# Fitting an antibody to a mixed surface on holo-[acyl-carrier-protein] synthase

This site on bacterial holo-[acyl-carrier-protein] synthase sets aromatic and aliphatic side chains among glutamates, lysines and exposed backbone. A binder has to cover the greasy parts while finding partners for the polar groups it takes out of water. Here the binder is an antibody Fv, with residues labelled heavy or light and numbered sequentially along each chain. All structures and binding effects are computed, and none has been tested experimentally.

Target sequence: MKLMELPNFYIGTDITEVKRINKLLLRIGERFKNKVFTTLEQKYCDSKSIPAIHYAGRFSAKEAIIKSIKSSGYKNTISFKSIEVLPSDSGIPLVFLHFELECECKVSISHINSYATATALYIQK

Starting design: VH: EVQLVQSGAEVKKPGASVKVSCKASGYTFTRRFIHWVRQAPGQGLEWIGYISLKYDRTTYRRKFQGRVTMTADTSTSTVYMELSSLRSEDTAVYYCARNLRNVNAFAYWGQGTLVTVSS VL: DVQVTQSPSSLSASVGDRVTITCRSSQSDNLFYEEKQASWYLHKPGKAPQLLIYETSKRLSGVPDRFSGSGSGTDFTLTISSLQPEDFATYYCQQNLFIAITFGQGTKVEIK

## Step 1: heavy Tyr55→Phe

Heavy Tyr55→Phe is predicted to render the binder less potent. The tyrosine lies against target Phe96 and Leu97, and phenylalanine removes only its hydroxyl. That suggests the hydroxyl matters, although the variant gives no reliable pose to inspect.

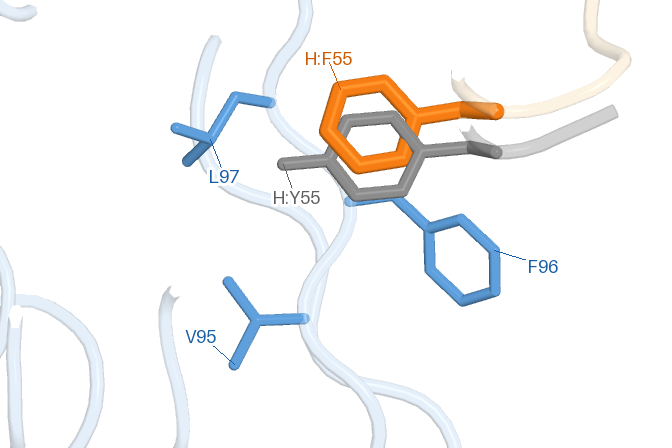
Heavy Tyr55→Phe, with the old side chain gray, the new one orange, and target Val95, Phe96 and Leu97 blue. Each close-up shows one of several predicted models, with close polar atoms joined by dashes; the discussion ignores those that don't recur across predictions.

## Step 2: heavy Arg32→His and Asn102→Thr

According to the prediction, heavy Arg32→His with Asn102→Thr binds far worse than the starting design. The arginine forms a salt bridge with target Glu102, while the asparagine hydrogen-bonds to that residue's backbone and touches target Leu101. Losing charge or polar reach could hurt, but the new geometry is uncertain and the two effects cannot be separated.

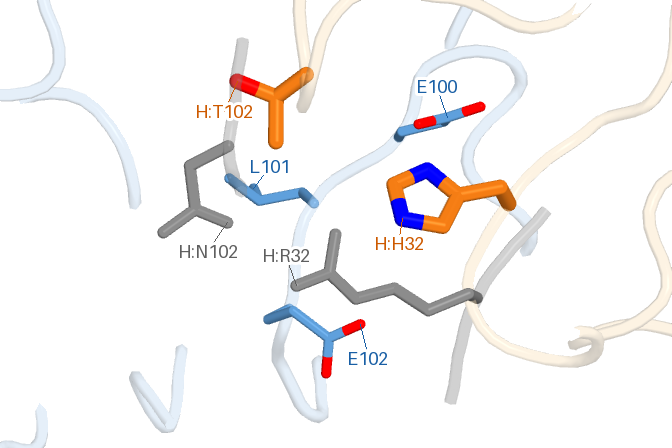
Heavy Arg32→His and Asn102→Thr beside target Glu100, Leu101 and Glu102.

## Step 3: heavy Tyr50→Trp and Tyr55→Lys

The heavy Tyr50→Trp and Tyr55→Lys variant is a far weaker predicted binder than the start. It gives up one tyrosine that hydrogen-bonds to target His98 and another that covers target Phe96 and Leu97. Neither replacement can be placed with confidence.

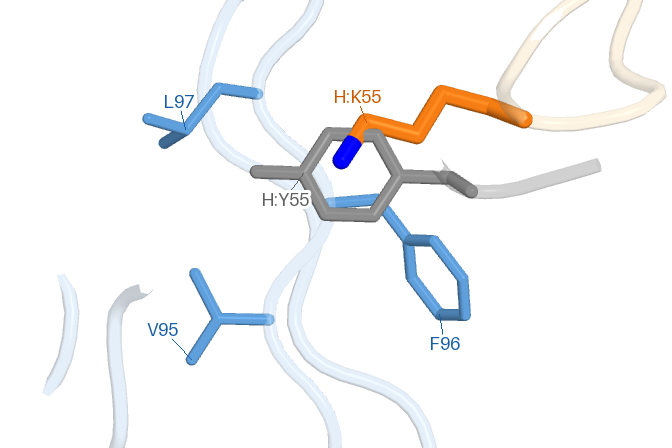
Heavy Tyr55→Lys beside target Val95, Phe96 and Leu97.

## Step 4: heavy Tyr50→Met and Asn104→His

In the modelled complex, heavy Tyr50→Met with Asn104→His binds far less favorably than the start. Methionine lacks the hydroxyl for bonding to target His98, and histidine adds bulk where asparagine only grazes the target. Without a dependable pose, either could be responsible.

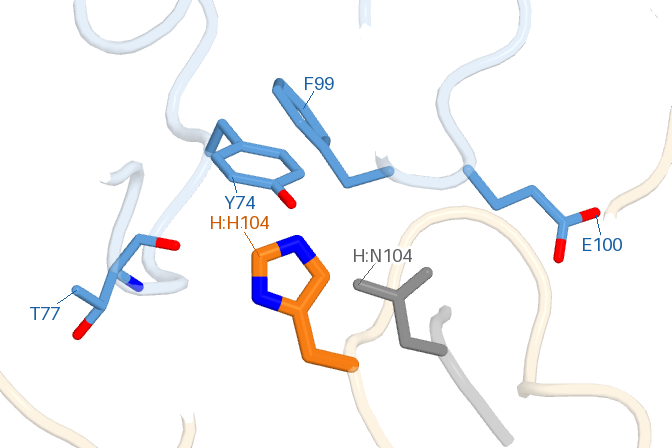
Heavy Asn104→His near target Tyr74, Thr77, Phe99 and Glu100.

## Step 5: light Phe98→Gly

Relative to the start, light Phe98→Gly greatly strengthens the predicted association and is carried forward. This CDR-L3 phenylalanine only brushes target Lys35 and Ser79, and glycine makes little contact either. However, light Leu31 now settles against target Ile28 and Phe32, while light Lys36 loses a backbone hydrogen bond to target Thr77. Removing the ring may let the light loops seat better.

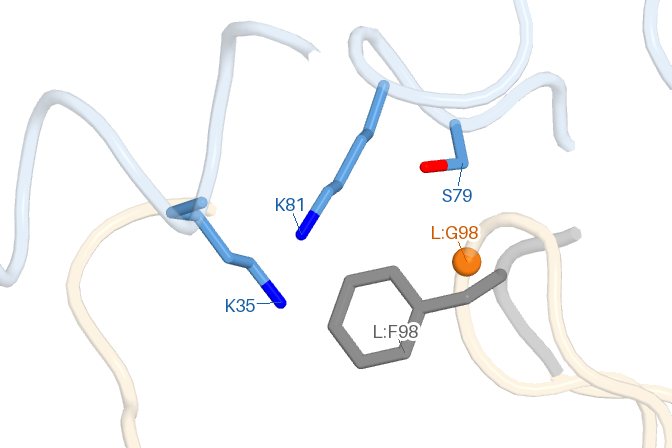
Light Phe98→Gly near target Lys35, Ser79 and Lys81.

## Step 6: heavy Tyr55→His

Given heavy Tyr55→His, the binder is expected to bind worse. In the best design so far, the tyrosine covers target Phe96 and Leu97 and also hydrogen-bonds to the Leu97 backbone. The smaller histidine keeps only the Phe96 contact, and gains elsewhere, including heavy Ser52 against that same ring, apparently do not compensate.

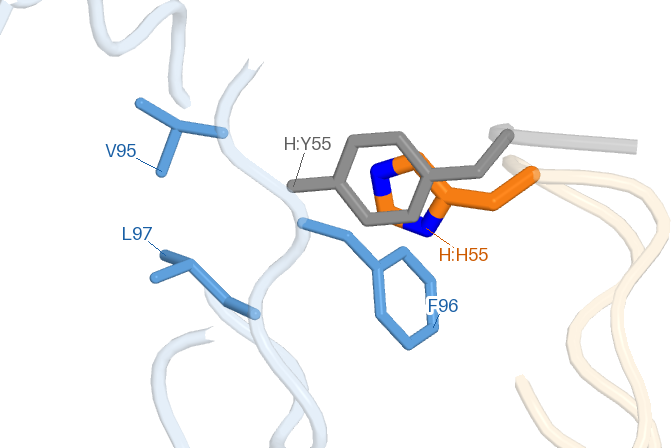
Heavy Tyr55→His beside target Val95, Phe96 and Leu97.

## Step 7: heavy Arg32→Asn

Heavy Arg32→Asn lowers the binder's predicted potency. In the best design so far, this CDR-H1 arginine pairs with target Glu100, which the short, neutral asparagine scarcely reaches. Light Ile99 also loses contact with target Lys81.

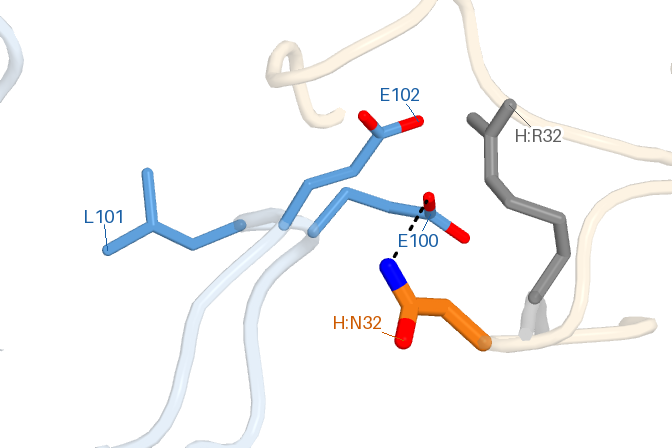
Heavy Arg32→Asn beside target Glu100, Leu101 and Glu102.

## Step 8: light Glu35→Lys

The prediction has light Glu35→Lys binding about as well as the best design so far, and it is not kept. Either residue hydrogen-bonds to target Thr77 through its own backbone, which probably explains why reversing the charge matters so little.

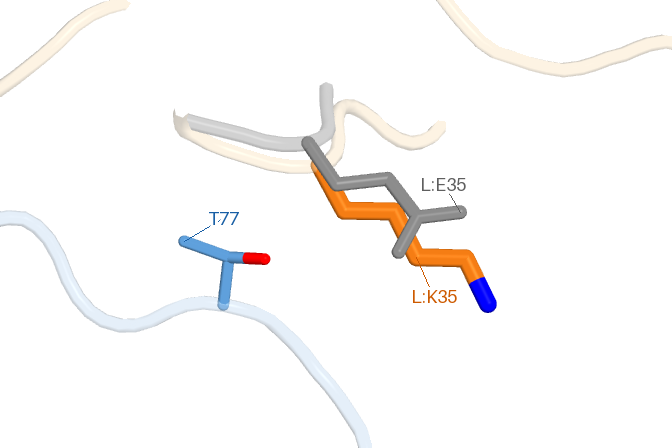
Light Glu35→Lys beside target Thr77.

## Step 9: heavy Tyr55→Met

The heavy Tyr55→Met variant is computed to be a weaker binder than the best design so far. Methionine preserves the packing against target Phe96 and Leu97 but loses the bond to the Leu97 backbone. Together with phenylalanine and histidine, this suggests the position needs both a broad nonpolar face and a hydroxyl at tyrosine's reach.

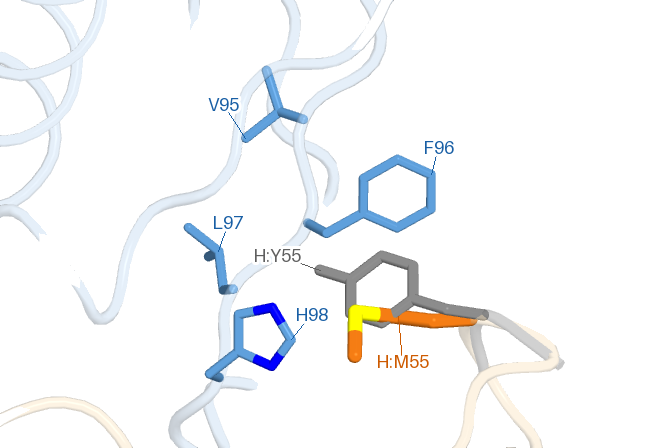
Heavy Tyr55→Met beside target Val95, Phe96, Leu97 and His98.

## Step 10: light Glu34→Asp and Ile99→Tyr

As modelled, light Glu34→Asp with Ile99→Tyr binds far less favorably than the best design so far. The glutamate forms a salt bridge with target Lys35 and touches Ser79, whereas aspartate, one carbon shorter, holds neither. Tyrosine keeps isoleucine's contact with target Lys81 but loses His98. Light Leu31 also leaves target Ile28 and Phe32, and the cost cannot be assigned to one substitution.

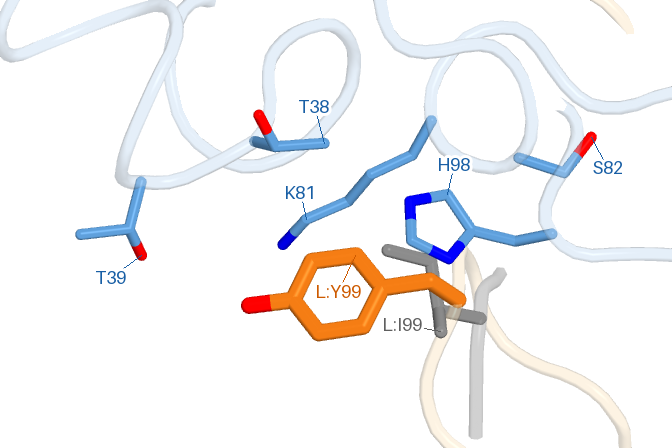
Light Ile99→Tyr near target Thr38, Thr39, Lys81, Ser82 and His98.

## Step 11: heavy Arg32→Lys

Relative to the best design so far, heavy Arg32→Lys weakens the predicted association. Lysine keeps the salt bridge to target Glu100 and adds one to Glu102, so charge pairing does not explain the result. Heavy Phe33 loses its packing against target Glu100, hinting that arginine's shape helps position the loop.

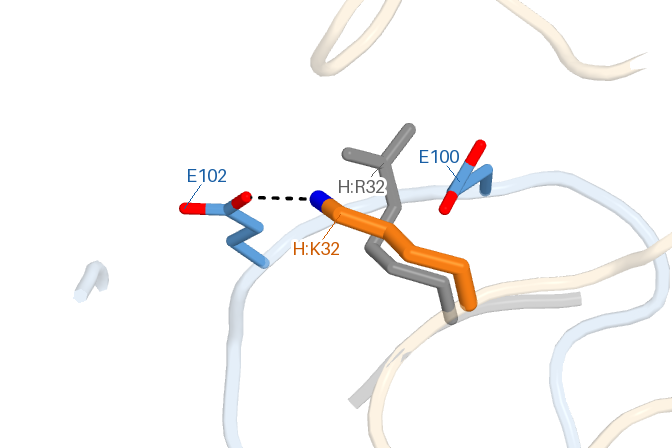
Heavy Arg32→Lys beside target Glu100 and Glu102.

## Step 12: light Asn96→Phe

With light Asn96→Phe, the binder is expected to bind better, and the substitution is kept. Asparagine makes no lasting target contact, whereas phenylalanine reaches target Ser82, His98 and Phe99. The ring plausibly fills unused space, extending the aromatic cluster that heavy Phe33 forms with the latter two residues.

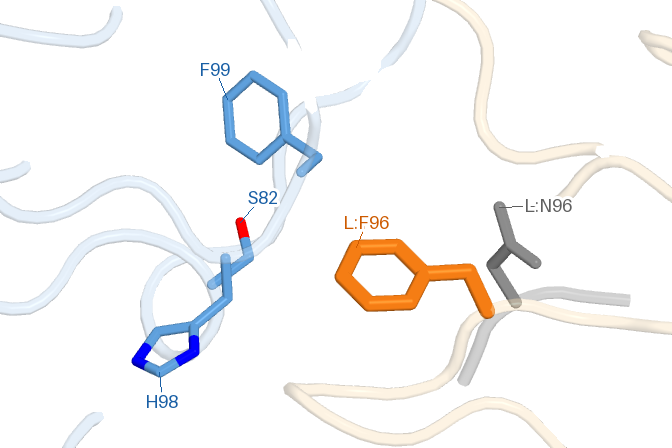
Light Asn96→Phe beside target Ser82, His98 and Phe99.

## Step 13: light Leu97→Tyr and Ile101→Trp

Light Leu97→Tyr and Ile101→Trp together render the binder more potent in the prediction, and both are carried forward. Neither original residue steadily engages the target. The tyrosine hydrogen-bonds to target Lys35 and rests on Ser79, while the tryptophan only skims target His98 and Phe99. Among other shifts, the light Gly98 backbone gains a hydrogen bond to target Ser79. Tyrosine has the clearer contacts, but neither substitution is tested alone.

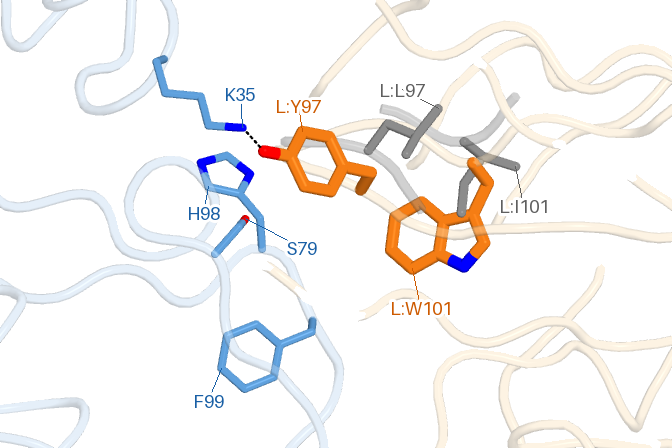
Light Leu97→Tyr and Ile101→Trp near target Lys35, Ser79, His98 and Phe99.

## Step 14: light Gln37→Asp and Ile99→Tyr

According to the prediction, light Gln37→Asp with Ile99→Tyr binds worse than the best design so far. Glutamine lies against target Asn76 and hydrogen-bonds to it, while aspartate hardly reaches it. Tyrosine here retains isoleucine's contacts with target Lys81 and His98. The lost bond is a plausible cause, though tyrosine's bulk may contribute.

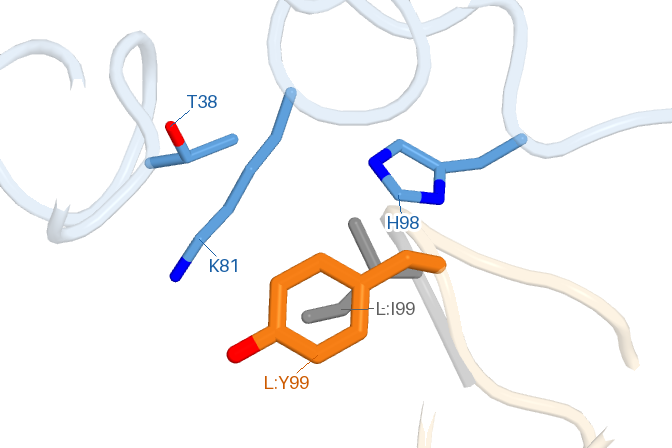
Light Ile99→Tyr near target Thr38, Lys81 and His98.

## Step 15: heavy Thr59→Ser

The heavy Thr59→Ser variant is much like the best design so far in predicted binding and is not kept. Both residues make only glancing contact with target His98, so threonine's methyl group seems dispensable.

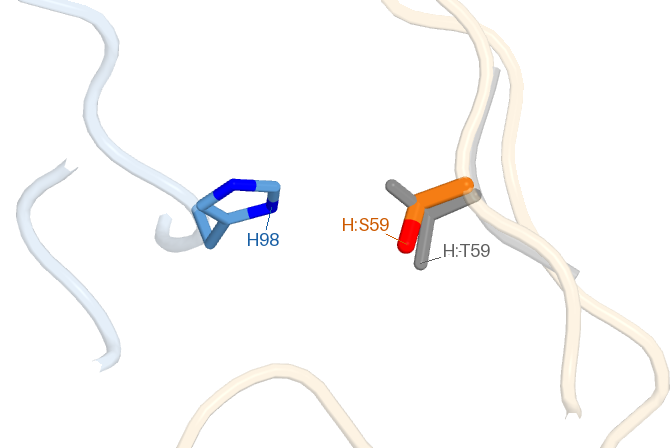
Heavy Thr59→Ser beside target His98.

## Step 16: light Gly98→Phe

In the modelled complex, the light Gly98→Phe variant binds far less favorably than the best design so far. The restored ring touches target Lys35, but the backbone bond to target Ser79 disappears. Light Glu34 also loses its salt bridge to target Lys35, and light Tyr97 its packing against target Ser79. As in step 5, bulk here appears to cost the neighbors their contacts.

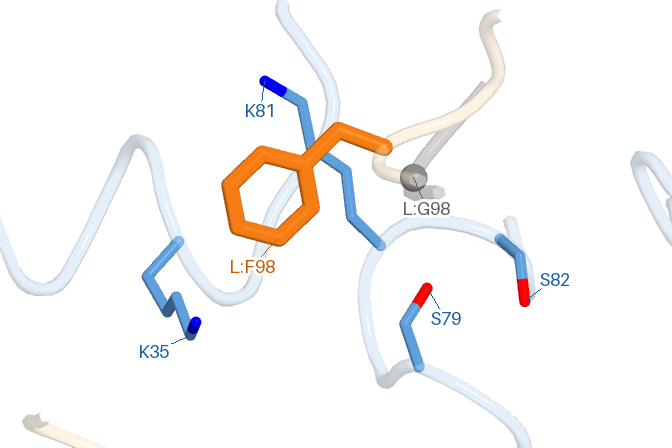
Light Gly98→Phe near target Lys35, Ser79, Lys81 and Ser82.

## Step 17: heavy Phe33→Leu

Given heavy Phe33→Leu, the binder is expected to bind about the same, and phenylalanine stays. Leucine loses the packing against target His98, Phe99 and Glu100 but keeps the backbone hydrogen bond to Glu100. New hydrogen bonds from heavy Thr59 to target His98 and from heavy Asn104 to the target Glu100 backbone may offset the loss.

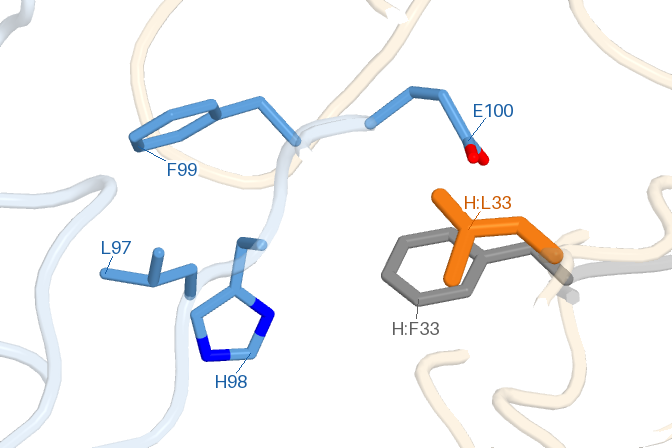
Heavy Phe33→Leu beside target Leu97, His98, Phe99 and Glu100.

## The best design overall

The step 13 design ranks highest, carrying light Asn96→Phe, Leu97→Tyr, Phe98→Gly and Ile101→Trp, all in CDR-L3. Its interface is modelled with confidence, and it is predicted to bind far better than the start.

Final design: VH: EVQLVQSGAEVKKPGASVKVSCKASGYTFTRRFIHWVRQAPGQGLEWIGYISLKYDRTTYRRKFQGRVTMTADTSTSTVYMELSSLRSEDTAVYYCARNLRNVNAFAYWGQGTLVTVSS VL: DVQVTQSPSSLSASVGDRVTITCRSSQSDNLFYEEKQASWYLHKPGKAPQLLIYETSKRLSGVPDRFSGSGSGTDFTLTISSLQPEDFATYYCQQFYGIAWTFGQGTKVEIK

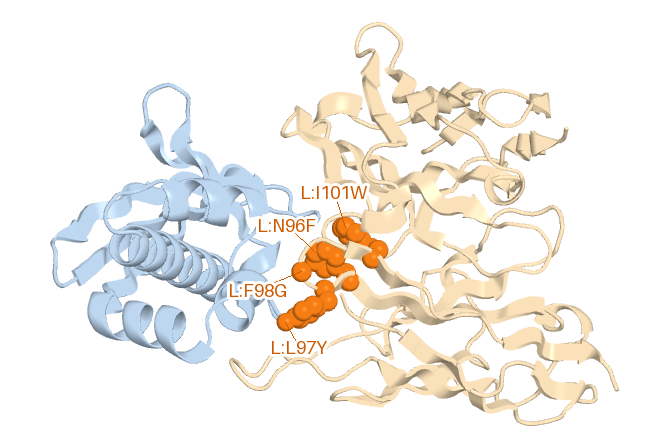
The whole final complex, with the target pale blue, the binder pale orange and side chains that differ from the start as orange spheres.

## What this target wants from a binder

On the heavy chain, the predictions favor tyrosine at 55, covering target Phe96 and Leu97 while bonding to the backbone, and arginine at 32, facing target Glu100 and Glu102. Heavy Arg31, Arg57 and Arg101 add further salt bridges. Heavy Tyr50 and Asn102 look worth keeping for their hydrogen bonds, though they are changed only in paired substitutions.

On the light chain, the models favor phenylalanine at 96 against target His98 and Phe99, glycine at 98, and the Tyr97 and Trp101 pair. Light Leu31 and Phe32 cover nonpolar surface on the target's helices, while light Glu34 and Gln37 reach target Lys35 and Asn76, respectively.

The predictions argue against a bulky ring at light 98 and against even conservative replacements of heavy Tyr55 or Arg32. They also disfavor shortening light Glu34 or Gln37 to aspartate, at least alongside light Ile99→Tyr. There appears to be more freedom where a backbone bond survives the substitution, as at light 35 and heavy 33, or where contact is marginal, as at heavy 59.